Side-chain replacements in a nanobody against CRADD

The target is death domain-containing protein CRADD, isoform X2, from Dasyatidae, possibly just one domain of it.

Target sequence: MEPKQRRILRRLRLELADQLRVEQLVQYLYQERVVSQNFLEELEAEPVSVRRTLKLLDYLPGRGPRAFAAFIESLRDEFPWLCRRLEEEERAEDEPEPPEDGLLWLTYKTRL

Starting nanobody, numbered sequentially like the target: EVQLVESGGGLVQAGGSLRLSCVASGITLSGKAMAWYRQPPGNERDWVATIGRHGIYYADSVKGRFTVSRDNAKNTLYLQMNSLEPEDTATYYCWDVTSDIWGQGTLVTVSS

Here is the predicted structure of the unmutated complex.
């Protein structure tokens, strides 16, 4: 998982934990080989929904370069607002803070 | 024991306004992620809006026309719908996202 994607998951950790039910996601993530059978069993042993979400969020960074994209895709049907939120954050990480409407100020990214 | 009851639906002419209410019992709405969904006649249930601790999100089709709010003292979620169009005709549901509890819905019919 790329450093920018790790930063996004850290920044949105509480927002995701507050709004997500991982039961809808894990079968897709298993199909895509992002989560293992052992991890599914670990989640099943955790009765608290918020804690299941946090376990998934802690697990994903170690699951290879496709884990973040697969996580976003797993949200699309049931949690479209979280899917949109993560996509917006990834785009924001890729773009410098440009002046709107072509402002002629020194860009912030030059830092002087 | 936990119930969500929607109300405020009805027949309205295009360009009109309605305010839907979702009253919760057996749970406290404060700080919870709550969503509005709608099911147009003969179609799948579509996401409308979500209100959580960290933000409020709208589907593109309702943005600028619909407003979600919450009254914690009345344990009630609201959906203010302005500039209604015939395409807004649907049964509207509120959803407690983390507990996976749905209301029974309230019908909104927008006539041309």
């Amino acid at each position: 998982m790329e450093p920018k994607q790790r930063r996004i998951l850290r920044r949105l950790r509480l927002e995701l934990a507050d709004q997500l039910r991982v039961e809808q996601l894990v079968q897709y993530l298993y199909q895509e080989r992002v989560v293992s059978q052992n991890f599914l069993e670990e989640l099943e042993a955790e009765p608290v929904s918020v804690r299941r979400t946090l376990k998934l969020l802690d697990y994903l960074p170690g699951r290879g370069p496709r884990a973040f994209a697969a996580f976003i895709e797993s949200l699309r049907d049931e949690f479209p607002w979280l899917c949109r939120r993560l996509e917006e954050e990834e785009r924001a990480e890729d773009e410098p803070e440009p002046p709107e409407d072509g402002l002629l100020w020194l860009t912030y990214k030059t830092r002087l | 024991e936990v119930q969500l009851v929607e109300s405020g639906g009805g027949l309205v002419q295009a360009g009109g306004s309605l305010r839907l209410s979702c009253v919760a019992s057996g749970i406290t709405l404060s700080g919870k992620a709550m969503a509005w969904y709608r099911q147009p006649p003969g179609n799948e249930r579509d996401w409308v809006a979500t209100i959580g601790r960290h933000g409020i999100y709208y589907a593109d089709s309702v943005k600028g026309r619909f407003t979600v709010s919450r009254d914690n003292a009345k344990n009630t979620l609201y959906l203010q719908m302005n500039s209604l169009e015939p395409e807004d005709t649907a049964t509207y549901y509120c959803w407690d996202v983390t507990s996976d509890i749905w209301g029974q819905g309230t019908l909104v019919t927008v006539s041309s």

All structures here are computed, and every verdict on binding comes from a predicted score for the interface, not from a measurement.

Step 1. The binder's Asp100, in CDR3, rests against the target's Arg21. What happens with asparagine in place of Asp100? Prediction: the design binds better, and becomes the parent sequence. Asn100 still lies against Arg21, and the binder's Thr98 now reaches the target's Gln19. The aspartate made no salt bridge, so its charge may have been costly to shield from water for little return.

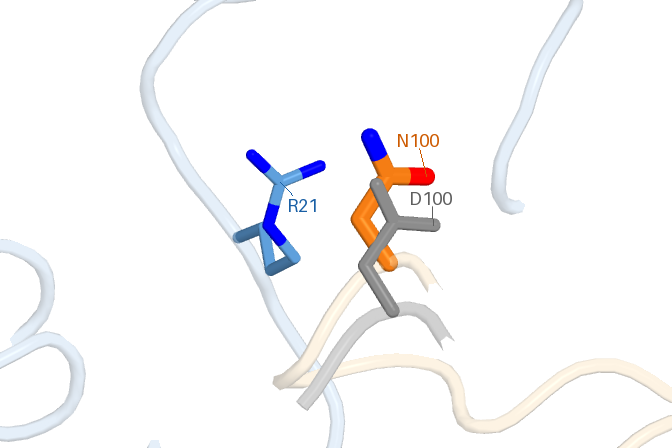
Asparagine in place of Asp100 beside target Arg21, with the old side chain gray, the new one orange and the target blue. The close-ups each come from a single predicted structure, whose polar contacts are dashed; the description keeps to bonds found in a majority of the models.

Step 2. Ala33, in CDR1, touches the target's Gln19, while His54, in CDR2, lies on its Leu14, Glu15 and Asp18 and hydrogen-bonds to the last. What of threonine in place of Ala33 with phenylalanine in place of His54? Prediction: the pair is superior by the score, and both are kept. Phe54 covers the same three residues, and Thr33 keeps Gln19 while taking over the hydrogen bonding to Asp18. A greasier ring may suit Leu14, though neither replacement can be credited alone.

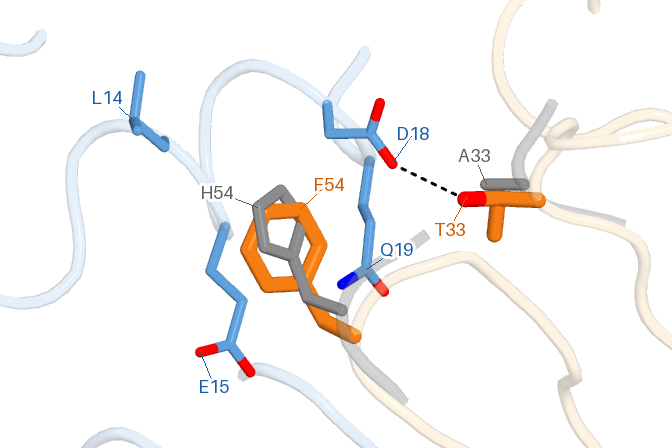
Threonine in place of Ala33 and phenylalanine in place of His54, with target Leu14, Glu15, Asp18 and Gln19.

Step 3. Tyr57, in CDR2, hydrogen-bonds to the target's Glu15 and leans on its Trp81; Ser99, in CDR3, has no lasting contact. How does the binder fare with leucine in place of Tyr57 and asparagine in place of Ser99? Prediction: it binds far worse, and the parent sequence stands. Leu57 keeps only Trp81, and Asn99 grazes Arg21. CDR3 also loses contacts with Phe79 and Gln19, so the trouble could lie in either loop.

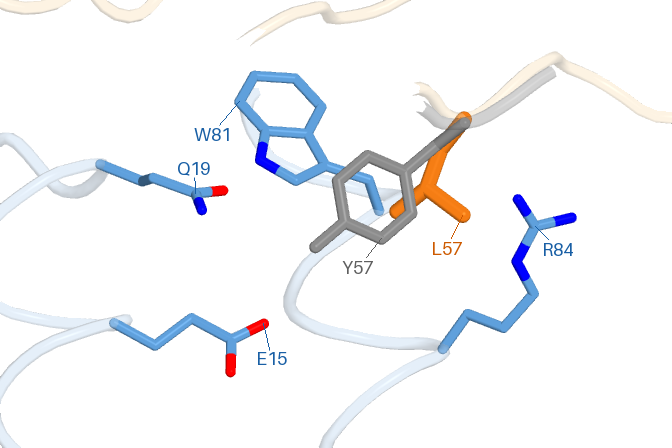
Leucine in place of Tyr57, with target Glu15, Gln19, Trp81 and Arg84.

Step 4. In the parent sequence, Asn100 touches the target's Arg21 and hydrogen-bonds to it. What does glutamate in place of Asn100 do? Prediction: it hurts greatly and is dropped. Glu100 does form a salt bridge with Arg21, but the binder's Trp95 leaves Glu78 and Phe79, and Thr98 leaves Gln19. One new ion pair apparently cannot pay for disturbing the rest of the loop.

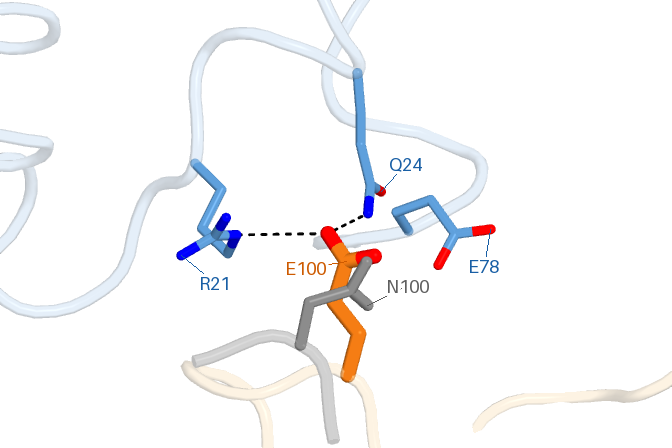
Glutamate in place of Asn100, with target Arg21, Gln24 and Glu78.

Step 5. Arg53, in CDR2, forms a salt bridge with the target's Asp18. How does isoleucine in place of Arg53 compare? Prediction: it is inferior by the score, so arginine stays. Ile53 only brushes Asp18. A hydrocarbon side chain offers a carboxylate neither charge nor a hydrogen bond, which probably explains the loss.

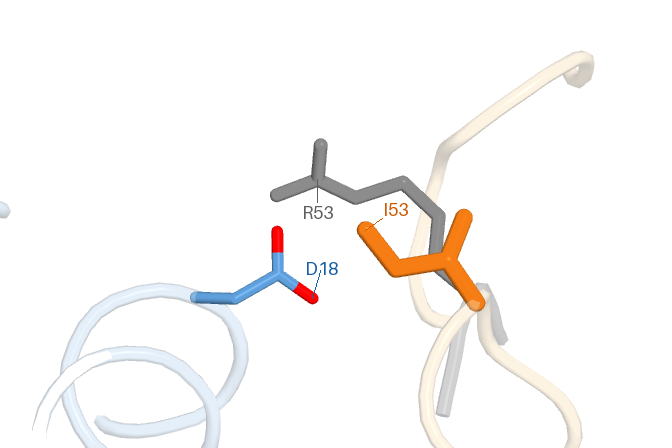
Isoleucine in place of Arg53, with target Asp18.

Step 6. Thr50, in CDR2, sits against the target's Trp81, and Phe54 covers its Leu14, Glu15 and Asp18. What follows from isoleucine in place of Thr50 and tyrosine in place of Phe54? Prediction: binding is much worse, and neither is kept. Both new residues retain the old partners, but the binder's Trp95 and Val97 lose Phe79. Extra bulk beside Trp81 may shift the fit, although the tyrosine could also be responsible.

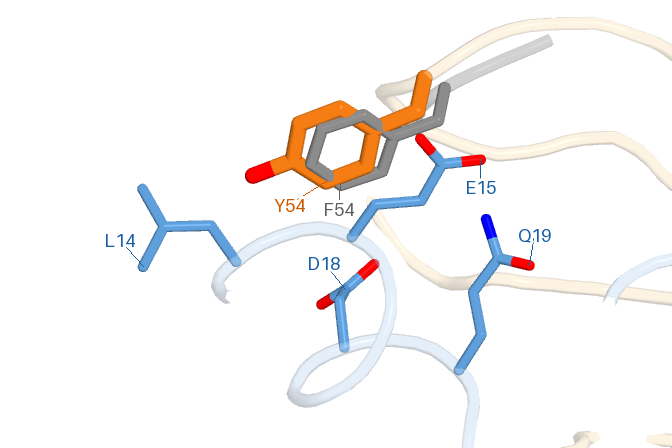
Tyrosine in place of Phe54, with target Leu14, Glu15, Asp18 and Gln19.

Step 7. Thr98, in CDR3, lies against the target's Gln19. Does aspartate in place of Thr98 help or hurt? Prediction: it hurts, leaving the parent sequence unchanged. Asp98 gives up Gln19 and bonds to Arg21 through its backbone, while Asn100 loses its own hydrogen bond to that arginine. The added charge finds no salt bridge and may simply be a burden.

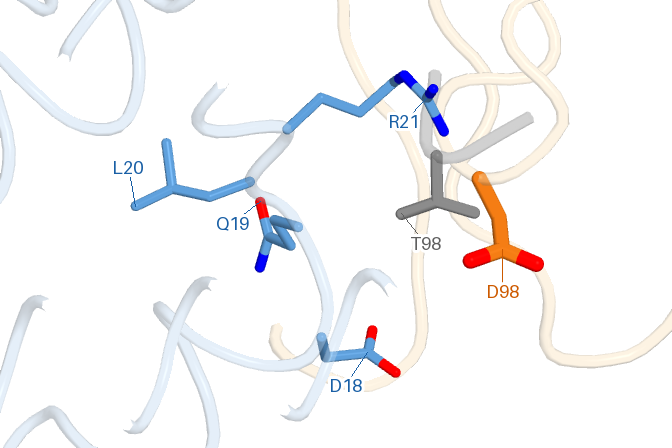
Aspartate in place of Thr98, with target Asp18, Gln19, Leu20 and Arg21.

Step 8. Asn100 still has the target's Arg21 as its one partner. What about phenylalanine in place of Asn100? Prediction: the design binds worse and is set aside. The ring reaches Arg21, Gln24 and Phe79 but cannot make the amide's hydrogen bond, and the binder's Trp95 loses Glu78. Touching more of this largely polar patch is seemingly not enough.

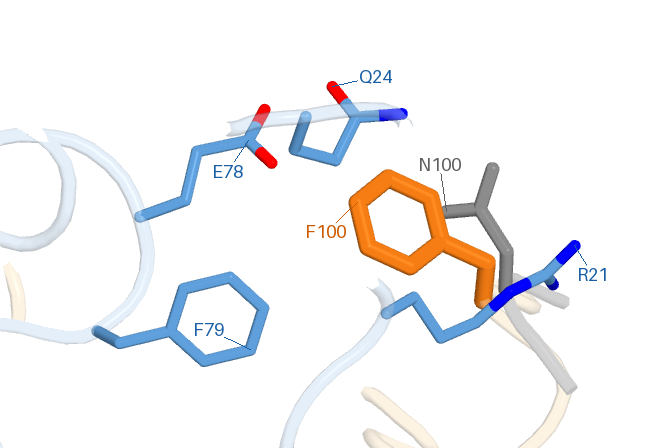
Phenylalanine in place of Asn100, with target Arg21, Gln24, Glu78 and Phe79.

Step 9. Tyr57 links the target's Glu15 and Trp81. What is the effect of isoleucine in place of Tyr57, with nothing else altered? Prediction: the score ranks it inferior, and tyrosine remains. Ile57 holds Trp81 without the hydrogen bond to Glu15, and the binder's Trp95 trades Phe79 for Trp81. Those changes alone do not establish the cause.

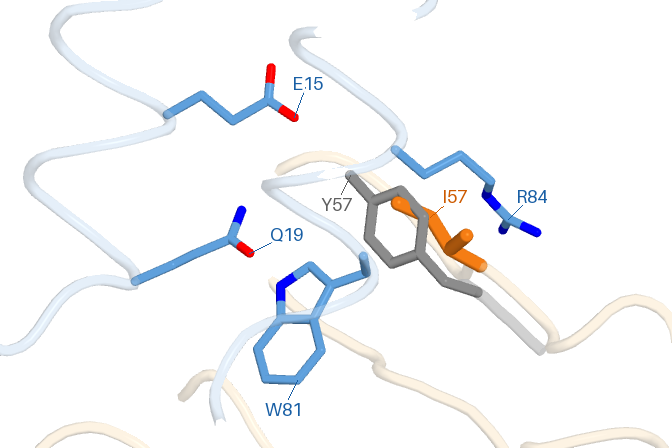
Isoleucine in place of Tyr57, with target Glu15, Gln19, Trp81 and Arg84.

Step 10. And with the same two partners at stake, what of valine in place of Tyr57? Prediction: binding is about the same, so the parent sequence is retained. Val57 also keeps Trp81 and forfeits the bond to Glu15, which therefore seems dispensable here. The contacts do not explain why valine is tolerated when isoleucine is not.

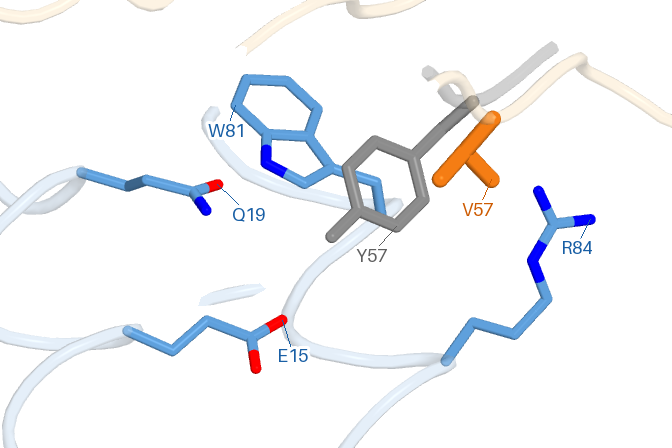
Valine in place of Tyr57, with target Glu15, Gln19, Trp81 and Arg84.

Step 11. Gly52, in CDR2, makes no steady contact with the target. What comes of serine in place of Gly52? Prediction: it helps, and joins the parent sequence. Ser52 just reaches the target's Gln19, while Thr33 loses its bond to Asp18 and Trp95 moves from Phe79 to Trp81. So light a contact explains little; serine may instead steady the loop, since it is less flexible than glycine.

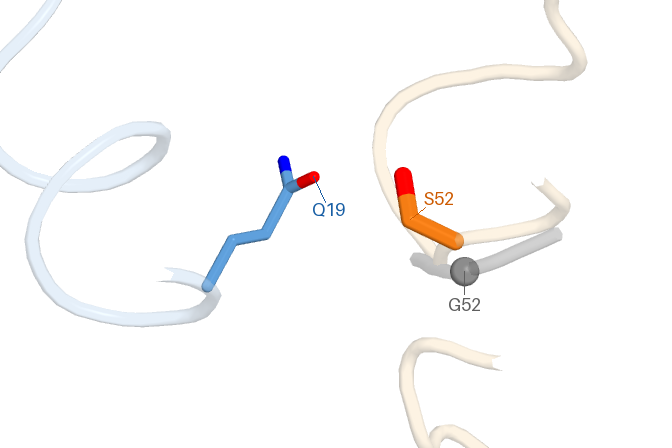
Serine in place of Gly52, with target Gln19.

Step 12. Phe54 lies across the target's Leu14, Glu15 and Asp18, and Asn100 against its Arg21. How do lysine in place of Phe54 and tryptophan in place of Asn100 fare together? Prediction: they are far inferior by the score, and both are discarded. Lys54 touches only Glu15. Trp100 spreads over Arg21, Gln24, Glu78 and Phe79, but the binder's Tyr57 and Val97 lose hydrogen bonds. Uncovering Leu14 and crowding CDR3 are both plausible causes.

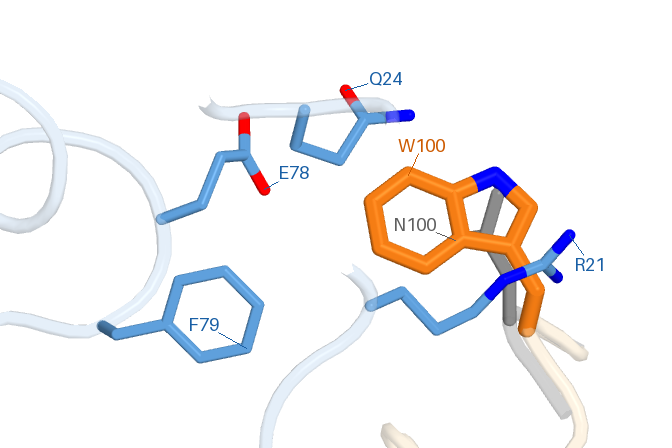
Tryptophan in place of Asn100, with target Arg21, Gln24, Glu78 and Phe79.

Step 13. Thr28, in CDR1, has no regular partner on the target. What does serine in place of Thr28 do? Prediction: it makes no real difference and is not adopted. Ser28 is equally out of contact, so removing a methyl group presumably leaves the interface as it was.

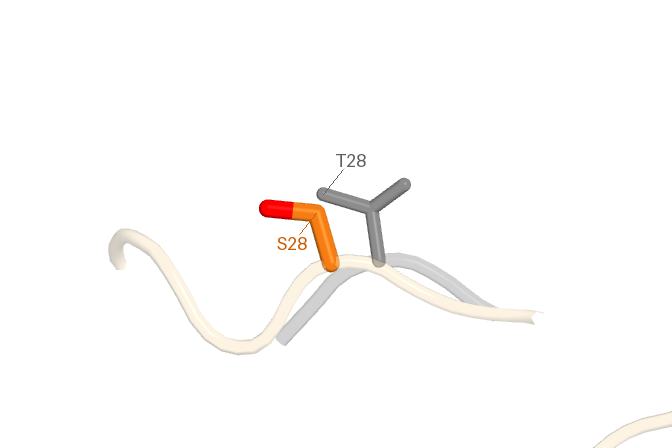
Serine in place of Thr28, with no target residue near enough to draw.

Step 14. Trp95, in CDR3, presses on the target's Glu78 and Trp81. How does the design respond to aspartate in place of Trp95? Prediction: it binds far worse, and tryptophan stays. Asp95 makes no lasting contact and the binder's Trp47 loses Arg84, although its Arg45 gains a salt bridge with Glu78. The likely fault is a gap where the ring was, with a negative charge added near an acidic residue.

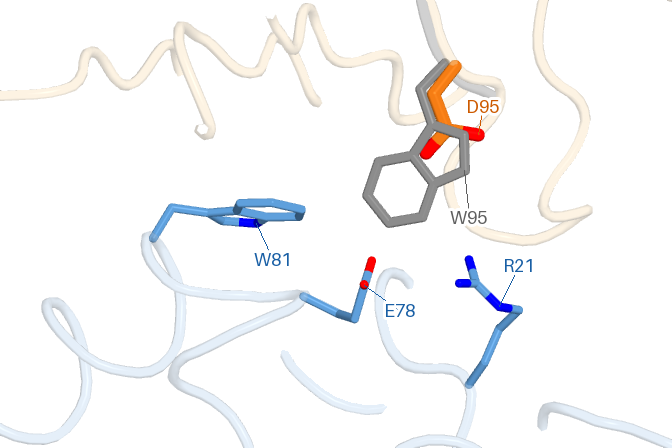
Aspartate in place of Trp95, with target Arg21, Glu78 and Trp81.

Step 15. Thr50 has one partner, the target's Trp81. What happens with phenylalanine in place of Thr50? Prediction: it hurts severely and is rejected. The complex cannot be modelled with confidence, so no new contacts can be read from it. Together with step 6, this suggests little spare room beside Trp81.

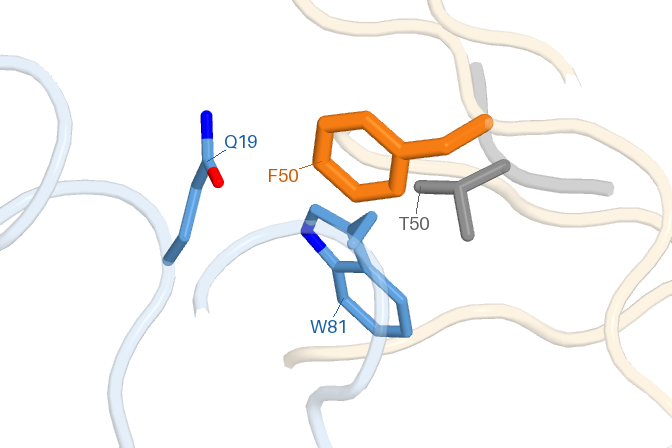
Phenylalanine in place of Thr50, with target Gln19 and Trp81.

Step 16. Arg53 pairs with the target's Asp18, while Ile56, also in CDR2, has no steady contact. What of asparagine in place of Arg53 and leucine in place of Ile56? Prediction: this version binds better, and is the new parent sequence. Asn53 lies against Asp18 and hydrogen-bonds to it, Leu56 stays out of contact, and the binder's Ser52 and Tyr57 both gain hydrogen bonds to Gln19. A shorter polar residue may let the loop settle closer, but the leucine's share is unknown.

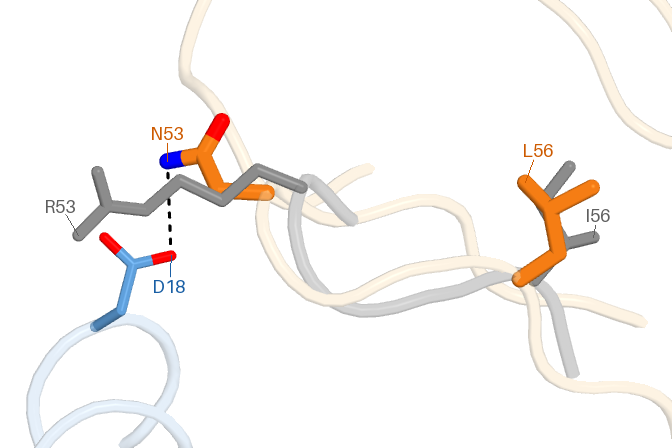
Asparagine in place of Arg53 and leucine in place of Ile56, with target Asp18.

Step 17. Thr50 and Tyr57 both touch the target's Trp81, and Tyr57 now bonds to its Glu15 and Gln19. What results from tyrosine in place of Thr50 with glycine in place of Tyr57? Prediction: the score is far inferior, and neither carries forward. Tyr50 meets Trp81, Gly57 has no steady contact, and the binder's Ser52 and Asn53 lose their hydrogen bonds. Crowding at one position and a void at the other may both unseat CDR2.

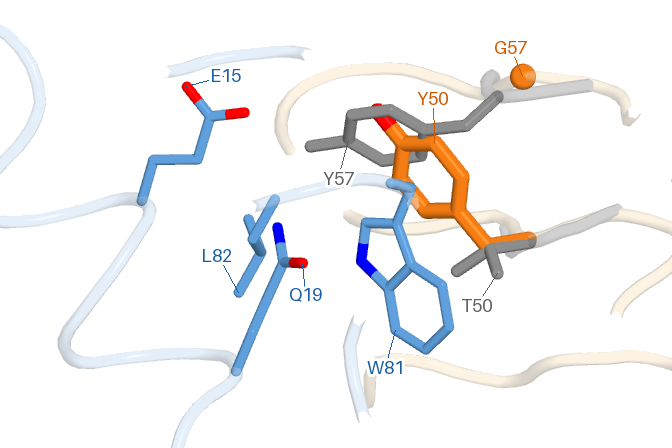
Tyrosine in place of Thr50 and glycine in place of Tyr57, with target Glu15, Gln19, Trp81 and Leu82.

Step 18. Thr28 remains clear of the target. How does serine in place of Thr28 behave in the present parent sequence? Prediction: binding is essentially unchanged, and threonine is kept. Ser28 again finds no partner, as expected for a position outside the interface.

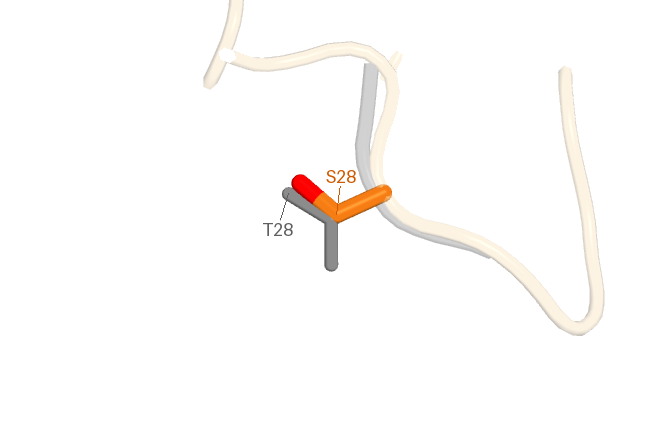
Serine in place of Thr28, with no target residue close enough to show.

Step 19. Phe54 covers the target's Leu14, Glu15 and Asp18; Val97, in CDR3, touches its Phe79 and Trp81 and makes a backbone hydrogen bond to Arg21. What about arginine in place of Phe54 and isoleucine in place of Val97? Prediction: the pair hurts badly and is dropped. Ile97 adds Leu20 but loses the bond to Arg21, Arg54 keeps only Glu15, and the binder's Asn53 and Tyr57 lose bonds to Asp18 and Glu15. Like lysine, arginine may be a poor substitute for the ring, though neither was tried alone.

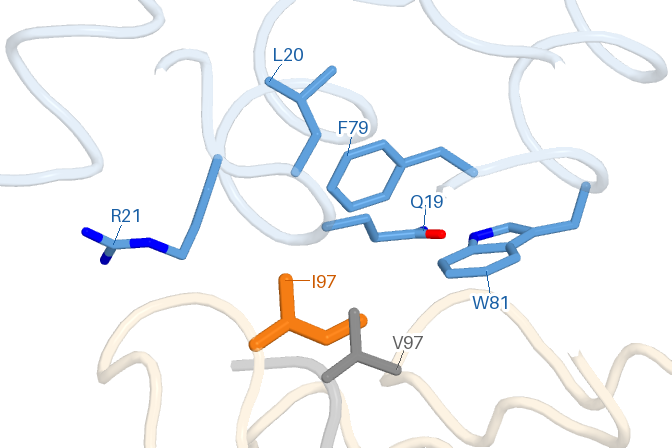
Isoleucine in place of Val97, with target Gln19, Leu20, Arg21, Phe79 and Trp81.

The best design is the one from step 16, carrying Thr33, Ser52, Asn53, Phe54, Leu56 and Asn100. It is predicted to bind far better than the starting nanobody, and its interface is modelled with confidence.

Final sequence: EVQLVESGGGLVQAGGSLRLSCVASGITLSGKTMAWYRQPPGNERDWVATISNFGLYYADSVKGRFTVSRDNAKNTLYLQMNSLEPEDTATYYCWDVTSNIWGQGTLVTVSS

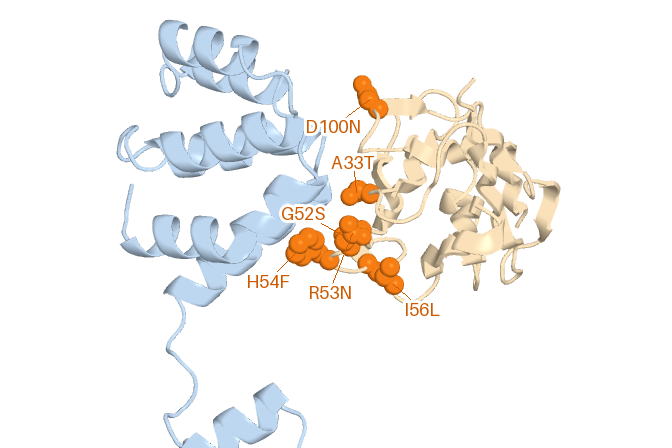
The whole final complex, target pale blue and binder pale orange, with side chains that differ from the start as orange spheres.

What, then, does this target want? The predictions favor close nonpolar contact around its Trp81, supplied by the binder's Trp47, Thr50, Tyr57, Trp95 and Val97, with a small residue at 50 and a large ring at 95. The framework's Tyr37 and Asp60, neither of them varied, add a hydrogen bond to the backbone of Glu78 and a salt bridge to Arg84.

At the target's Asp18 and Gln19, the favored design offers small, neutral polar residues, Thr33, Ser52 and Asn53, with Phe54 extending over Leu14 and Glu15. Tyr57 bonds to Glu15 and Gln19, although valine did about as well in an earlier parent sequence. Facing Arg21, asparagine is the preferred residue at 100.

The predictions argue against bulk at binder position 50, isoleucine at 53 or 57, acidic residues at 95, 98 or 100, large rings at 100 and, less certainly, long basic side chains at 54. An extra salt bridge or a wider contact is not expected to help if the neighboring residues lose their hold.